# Mutating a nanobody against peptidyl-tRNA hydrolase

Target, peptidyl-tRNA hydrolase: MASKLVQYVVVRGDLLRSMSWPTGAVIAQACHACSAVIWLFKDDPNTIEYAKDIDHMHKVVLEAKDEEQLNNISMALTADNIDHKLWIEQPENYVTCLATKPYTKDQIQKYFKKLKLFK

Starting nanobody, numbered sequentially along the chain: QVQLVESGGRLVQTGGSLRLSCAASGDTFSIYFMGWFRQAPGKEREFVAAISWKSGKTYYADSVAGRFTISRDNAKNTVALQMNSLKPEDTAIYYCAAFRGGNTYSSYTYWGQGTQVTVSS

Structure prediction before any mutation:
């Protein structure tokens, strides 16, 4: 029985909460990161398997408090060779969101256990 | 624009030590991390170590943890990689990098020219 693949998506909550970005602009950050990471890793076996069932492409969307927290998570992923895309929004040049390549929950959930769902 | 210049790569024996250095110049205010990646012949470039420019927090690949130490010198705008207990498997071109977060698949990553480290048996 194959393990279910999931993407983890981490969005900077301060964009919405303290920087007053419109909700649509904040949602667009997640869209950017997810689109970019799937395309970047389009030939990876995990991505191919994930995309076979296009009606069940599960994501976990979490909140980082600020750019520093998001960067630190991205570095922890890099150090352990966990593939992901960190989105840098232009023209502001802000790091806004990260999305992982599809992995099983067991493979990657440990990197995110201090974060809460983005509400 | 950030320019990076590595130095210190050479031939050493297994079990030996080597110190690499990287100097950053130019528009460095946008750098969050500096670090080292390496590429052995026929392999993809892989992460070795990084240090946060702001906090000084360090990150290491499992293959080098406990043997390599990254450090920074804010006065000289440099980072160094102290490599101890070297193995033949550490043979590679070592690249200095300056980057935002862990994302090296971006045009916002700056790379040095590379310095060759060769570890003989």
């Amino acid at each position: 029985m194959a393990s279910k693949l999931v993407q983890y998506v981490v969005v900077r909550g301060d964009l919405l909460r303290s920087m007053s970005w419109p909700t649509g602009a904040v949602i667009a950050q997640a869209c950017h990161a997810c689109s970019a990471v799937i395309w970047l890793f389009k030939d990876d076996p995990n991505t191919i398997e994930y995309a076979k069932d296009i009606d069940h492409m599960h994501k976990v969307v979490l909140e980082a408090k600020d750019e520093e927290q998001l960067n630190n998570i991205s570095m922890a992923l890099t150090a352990d060779n966990i593939d992901h895309k960190l989105w840098i929004e232009q023209p502001e040049n802000y790091v806004t969101c990260l999305a992982t390549k599809p992995y099983t929950k067991d493979q990657i959930q440990k990197y995110f256990k201090k974060l809460k769902l983005f509400k | 624009q950030v320019q990076l210049v590595e130095s210190g790569g050479r031939l050493v024996q297994t079990g030996g030590s080597l110190r690499l250095s990287c100097a950053a110049s130019g528009d460095t205010f946008s750098i969050y991390f500096m670090g080292w990646f390496r590429q052995a012949p026929g392999k993809e470039r892989e992460f070795v170590a990084a240090i946060s420019w702001k906090s000084g927090k360090t990150y290491y690949a499992d293959s080098v943890a406990g043997r390599f130490t990254i450090s920074r010198d804010n006065a000289k705008n440099t980072v160094a990689l102290q490599m101890n207990s070297l193995k033949p498997e550490d043979t590679a071109i070592y690249y200095c990098a300056a980057f935002r977060g862990g994302n090296t698949y971006s045009s916002y990553t700056y790379w040095g020219q590379g310095t060759q480290v060769t570890v003989s048996s």

All structures and binding changes here were computed from modelled interfaces rather than measured.

## 1. Methionine in place of Phe99

The mutant with methionine in place of Phe99, in CDR3, lost much of its predicted affinity. The ring had rested on target Met75, and without it the nanobody could not be placed reliably, leaving no new contacts to explain the loss.

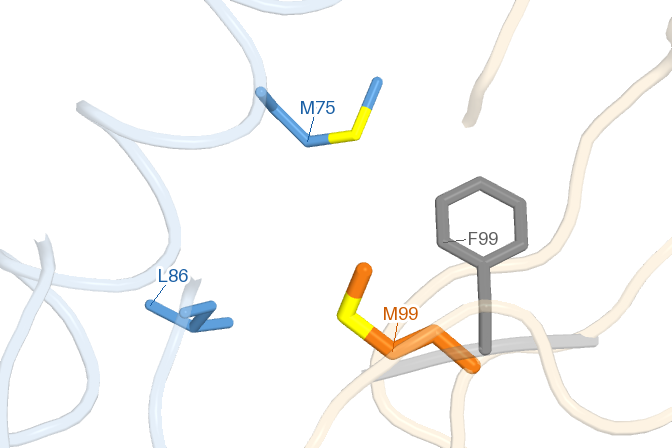
Methionine (orange) in place of Phe99 (gray), overlaid on the earlier pose, with target Met75 and Leu86 (blue). Only one of the repeated predictions is pictured each time, with dashes for its possible hydrogen bonds; some don't hold up in repeat predictions, and the text doesn't count them.

## 2. Threonine in place of Tyr105

Threonine in place of Tyr105, in CDR3, enhanced predicted affinity, and this mutant became the incumbent. Tyrosine had lain against target Leu40 and Phe41, whereas threonine only grazed Leu40 and His84. Nearby, binder Asn103 traded its hydrogen bond to the target's Leu86 backbone for bonds to Ser74 and the His84 backbone. The smaller side chain may have let the loop settle better.

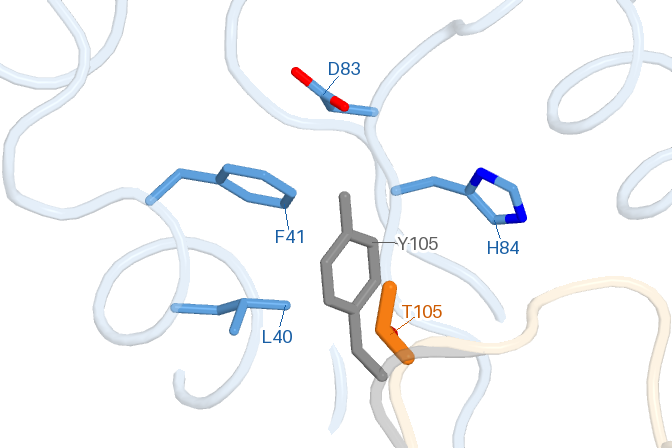
Threonine in place of Tyr105, with target Leu40, Phe41 and His84.

## 3. Leucine in place of Arg100

With leucine in place of Arg100, in CDR3, modelled affinity fell far below the incumbent's. Arginine had formed a salt bridge with target Glu67, packed against Ile88 and Val95, and hydrogen-bonded to the Asn93 backbone. Leucine held no lasting contact, and the pose shifted. This site apparently called for reach and a charged, hydrogen-bonding tip, and leucine offers neither.

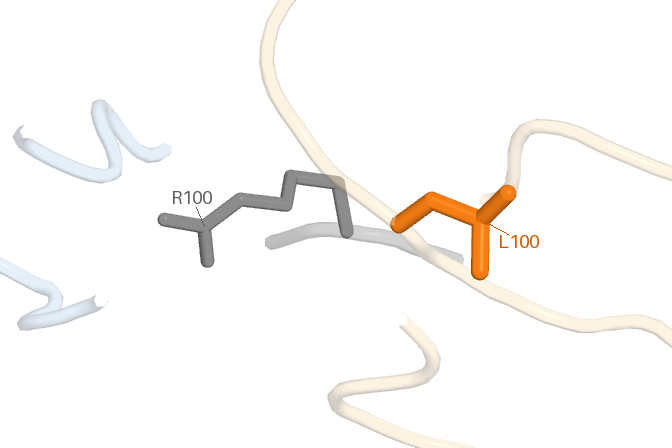
Leucine in place of Arg100, with the old binder overlaid on the new pose.

## 4. Proline in place of Phe33

The mutant carrying proline in place of Phe33, in CDR1, suffered a large loss of predicted affinity. Proline still touched target Asn71 and Met75, as phenylalanine had, but the pose moved and binder Phe47 came off Met75. Its smaller surface and constrained backbone probably disturbed the fit against this helix.

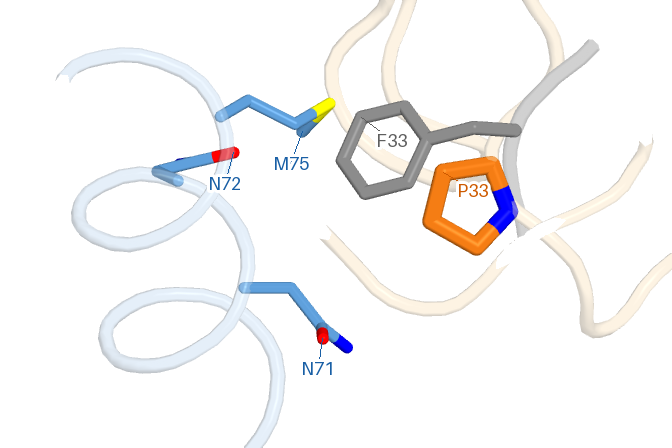
Proline in place of Phe33, with target Asn71, Asn72 and Met75.

## 5. Arginine in place of Ile31

Arginine in place of Ile31, in CDR1, improved computed affinity and joined Thr105 in the incumbent. Isoleucine had made no persistent contact; arginine reached a target loop, hydrogen-bonding to the backbone of Glu92 and Asn93 and leaning on Tyr94. Backbone carbonyls are good partners for a guanidinium group, which plausibly explains the gain. Binder Phe37 and Phe47 also picked up target Thr78, although CDR3 lost some backbone hydrogen bonds.

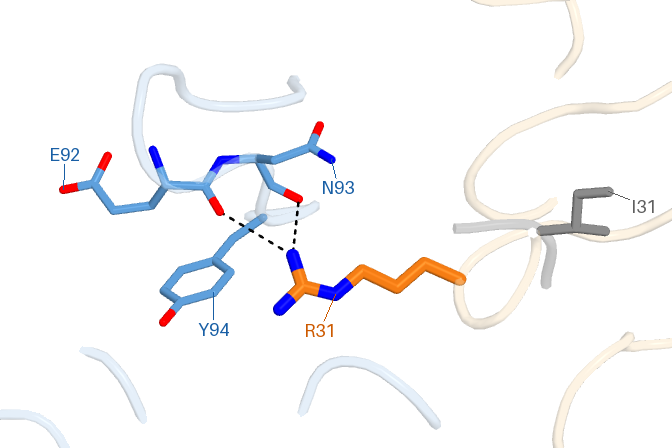
Arginine in place of Ile31, with target Glu92, Asn93 and Tyr94.

## 6. Glutamate in place of Ala50

With glutamate in place of Ala50, in CDR2, predicted affinity dropped steeply. Alanine had sat against target Met75, and the mutant yielded no trustworthy pose. A larger, charged group was presumably hard to bury beside that hydrophobic side chain.

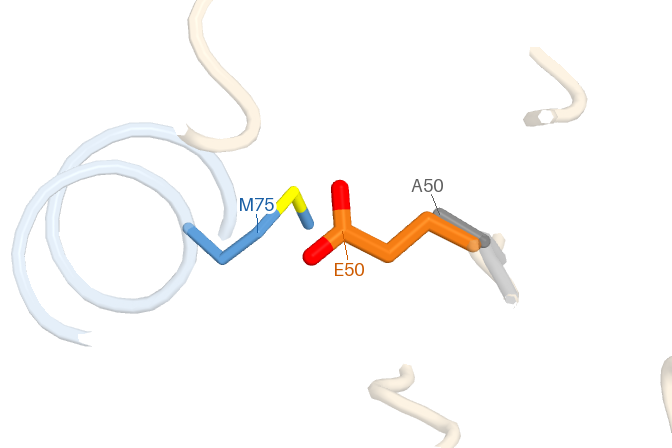
Glutamate in place of Ala50, overlaid on the earlier pose, with target Met75.

## 7. Tyrosine in place of Arg31

The mutant with tyrosine in place of Arg31 lost predicted affinity. Arginine's contacts with target Glu92, Asn93 and Tyr94 disappeared, and tyrosine, like the original isoleucine, found no stable partner. That suggests arginine's flexible reach and hydrogen-bond donors mattered more than bulk.

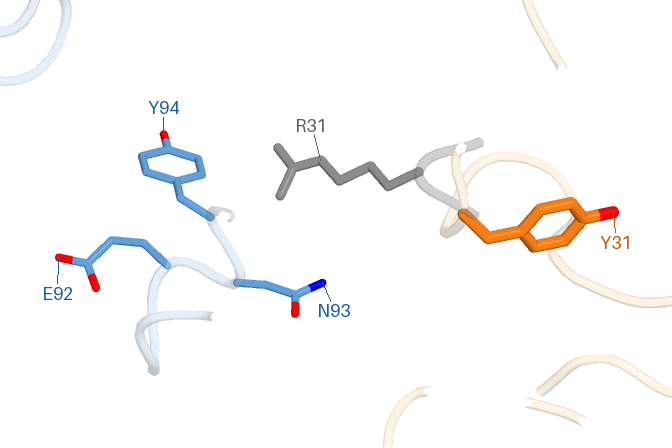
Tyrosine in place of Arg31, with target Glu92, Asn93 and Tyr94.

## 8. Phenylalanine in place of Tyr59

Phenylalanine in place of Tyr59, in CDR2, was about neutral for modelled affinity, so the incumbent kept tyrosine. Removing the hydroxyl cost the hydrogen bond to target Asn72, while the ring stayed on Met75. The bond seems to have been worth little, as is common where water can substitute.

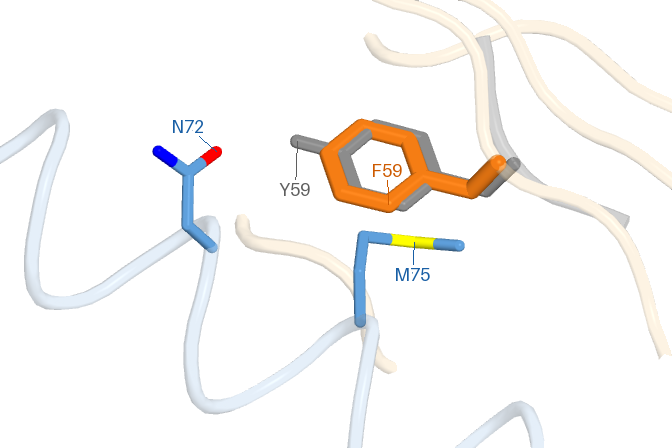
Phenylalanine in place of Tyr59, with target Asn72 and Met75.

## 9. Leucine in place of Phe99

With leucine in place of Phe99, predicted affinity rose, and the mutation was kept alongside Arg31 and Thr105. Leucine gave up the ring's contact with target Met75 and made no steady one of its own. Elsewhere, binder Tyr59 gained packing against target Ala76 and a bond to the Asn72 backbone, binder Asn103 switched its hydrogen bonding from target His84 back to Leu86, and binder Arg31 left target Tyr94.

The benefit was probably indirect. Branched leucine may have supported the loop in a way flexible methionine could not, but the contacts do not explain why the two fared so differently.

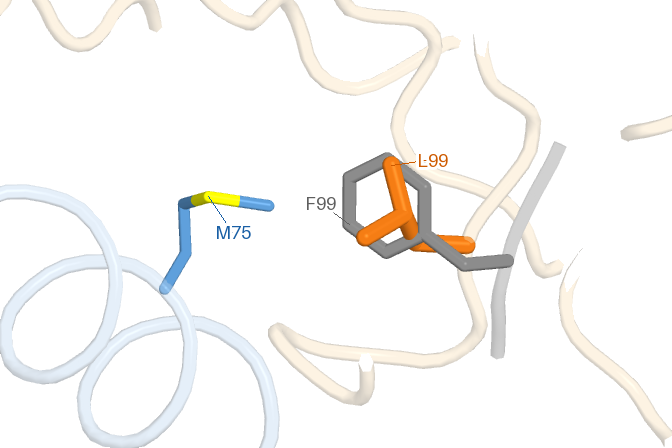
Leucine in place of Phe99, with target Met75.

## 10. Glutamine in place of Tyr59

The mutant bearing glutamine in place of Tyr59 lost computed affinity. Glutamine still touched target Met75 and Ala76 and added Ala79, but the bond to the Asn72 backbone went, as did framework contacts with target Met75 and Thr78. Since phenylalanine had been tolerated earlier, the missing aromatic ring is the likelier cause than the missing bond.

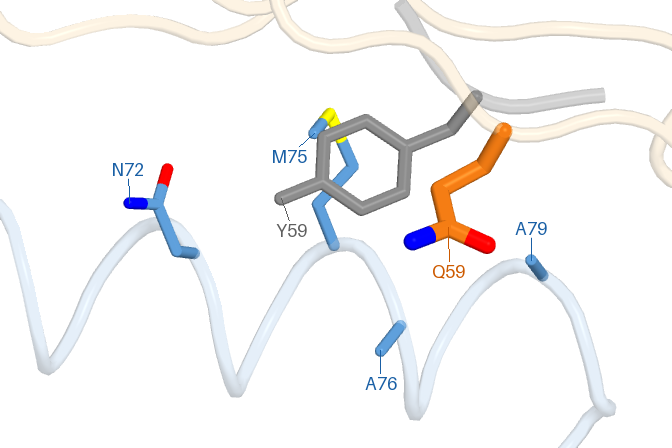
Glutamine in place of Tyr59, with target Asn72, Met75, Ala76 and Ala79.

## 11. Glycine in place of Tyr108

Glycine in place of Tyr108, in CDR3, reduced predicted affinity. Tyrosine had covered target Ile88 and Gln90 and hydrogen-bonded to the latter; glycine kept none of this. Besides uncovering that patch, it may have loosened the loop, since binder Asn103 also lost its bond to target Leu86.

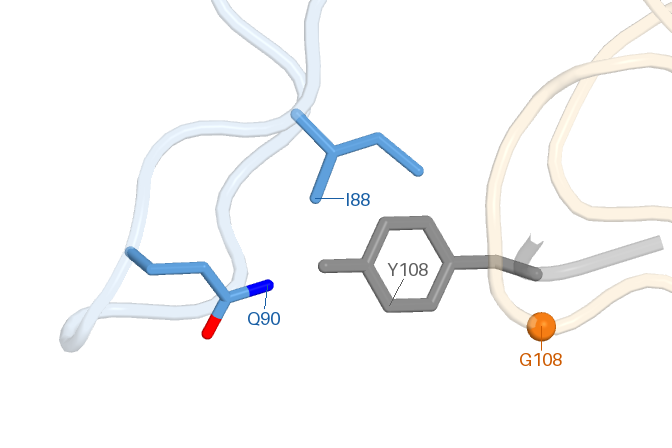
Glycine in place of Tyr108, with target Ile88 and Gln90.

## 12. Tryptophan in place of Phe33

With tryptophan in place of Phe33, expected affinity stayed roughly level, and the incumbent stood. The larger ring remained on target Met75 and exchanged Asn71 for Asn72. Set beside the proline mutant, this suggests that an aromatic face suited the position, with no reward for extra size.

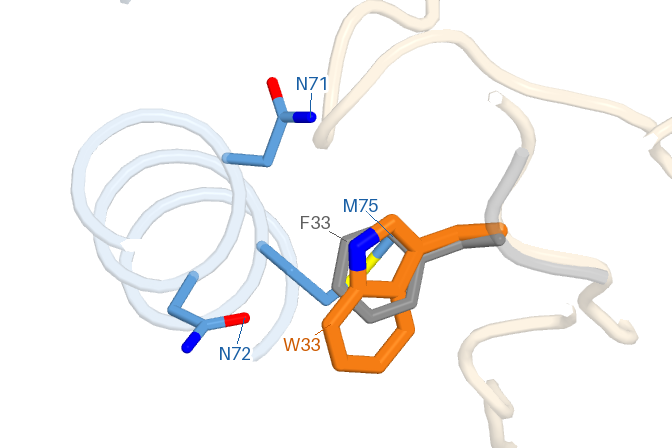
Tryptophan in place of Phe33, with target Asn71, Asn72 and Met75.

## 13. Phenylalanine in place of Lys57

The mutant with phenylalanine in place of Lys57, in CDR2, was predicted to bind far more weakly. Lysine had touched only target Asn72, whereas the ring met Glu68, Asn71, Asn72 and Met75. However, the pose shifted, taking binder Phe47 and Ala50 off target Met75 and binder Phe37 off target Thr78. The ring seems to have won its contacts at the expense of more valuable packing.

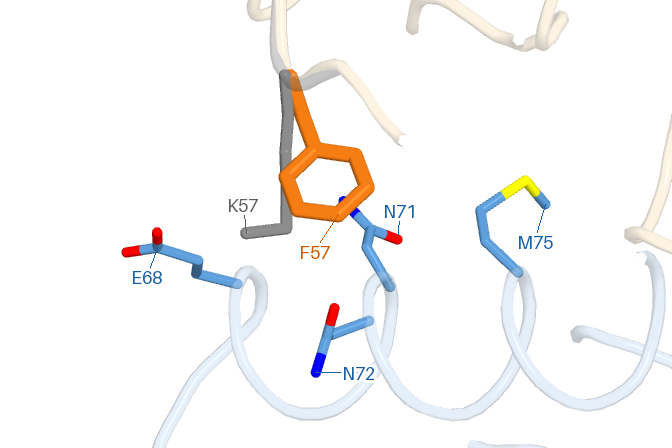
Phenylalanine in place of Lys57, with the old binder overlaid on the new pose beside target Glu68, Asn71, Asn72 and Met75.

## 14. Asparagine in place of Tyr108

Asparagine in place of Tyr108 made little difference to predicted affinity and was not adopted. It lost the contacts with target Gln90 but still touched Ile88. Given the glycine result, what counted here was probably a side chain that reached Ile88 or steadied the loop.

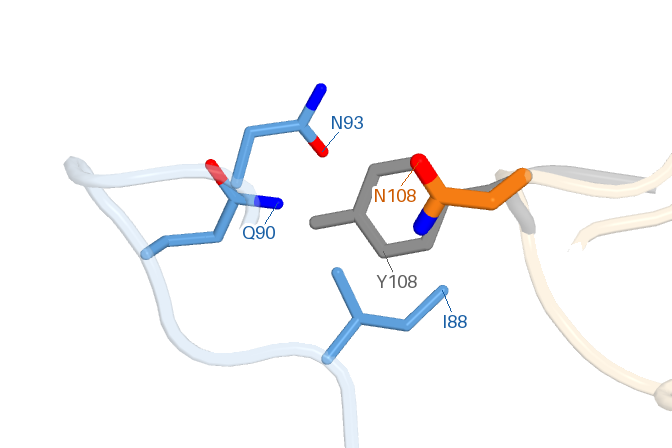
Asparagine in place of Tyr108, with target Ile88, Gln90 and Asn93.

## 15. Arginine in place of Gly102

With arginine in place of Gly102, in CDR3, computed affinity fell sharply. Glycine's backbone had hydrogen-bonded to target Ser74 and Thr78, and no dependable pose emerged for the mutant. So close an approach to the helix likely left no room for a long side chain.

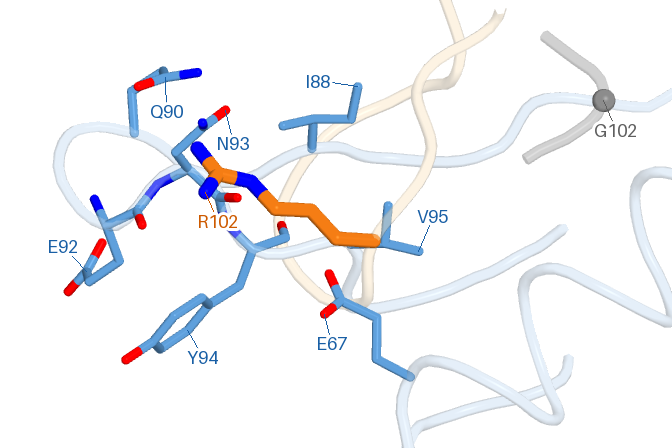
Arginine in place of Gly102, overlaid on the earlier pose, with target residues including Glu67, Ile88 and Val95.

## 16. Asparagine in place of Ser55

The mutant with asparagine in place of Ser55, in CDR2, kept about the same predicted affinity and was not carried forward. Serine had only brushed target Glu68, while asparagine hydrogen-bonded to it. The new bond perhaps just repaid the cost of displacing water.

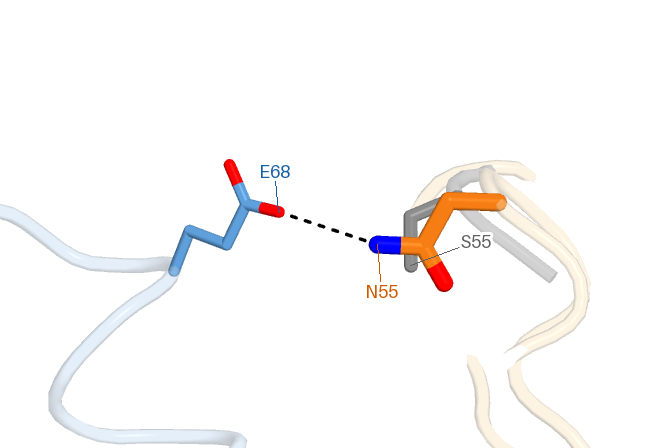
Asparagine in place of Ser55, with target Glu68.

## The final design and what the target wants

The best design carried arginine in place of Ile31, leucine in place of Phe99 and threonine in place of Tyr105. It was predicted to bind far better than the starting nanobody, with a confidently modelled interface.

Final sequence: QVQLVESGGRLVQTGGSLRLSCAASGDTFSRYFMGWFRQAPGKEREFVAAISWKSGKTYYADSVAGRFTISRDNAKNTVALQMNSLKPEDTAIYYCAALRGGNTTSSYTYWGQGTQVTVSS

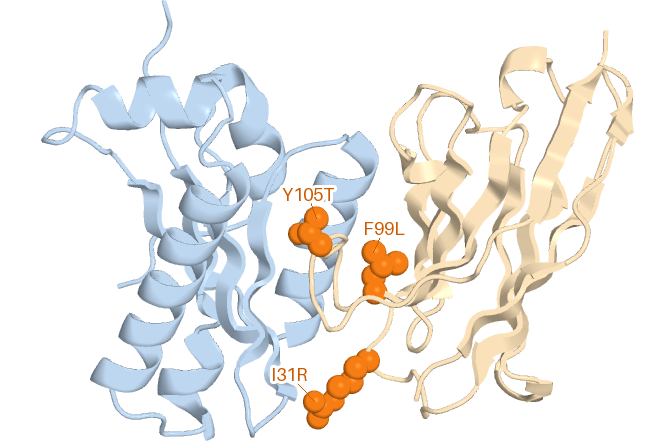
The final complex, with the target pale blue, the binder pale orange, and binder Arg31, Leu99 and Thr105 as orange spheres.

The predictions favored hydrophobic cover for the target helix around Met75: aromatic rings at binder positions 33 and 59 and a small alanine at 50, accompanied by framework Phe37 and Phe47, which were never varied. They also favored arginines at 100, to pair with target Glu67, and at 31, to reach the backbone around target Asn93. In the rest of CDR3 they preferred glycine at 102, leucine at 99, threonine over tyrosine at 105, and a side chain at 108 able to touch target Ile88.

They argued against glutamate at 50, proline at 33, methionine at 99, arginine at 102 and phenylalanine at 57, and against giving up Arg31 or Arg100. Individual hydrogen bonds from positions 55, 59 and 108 counted for little in predicted affinity, and added contacts did not pay when they displaced the packing around target Met75.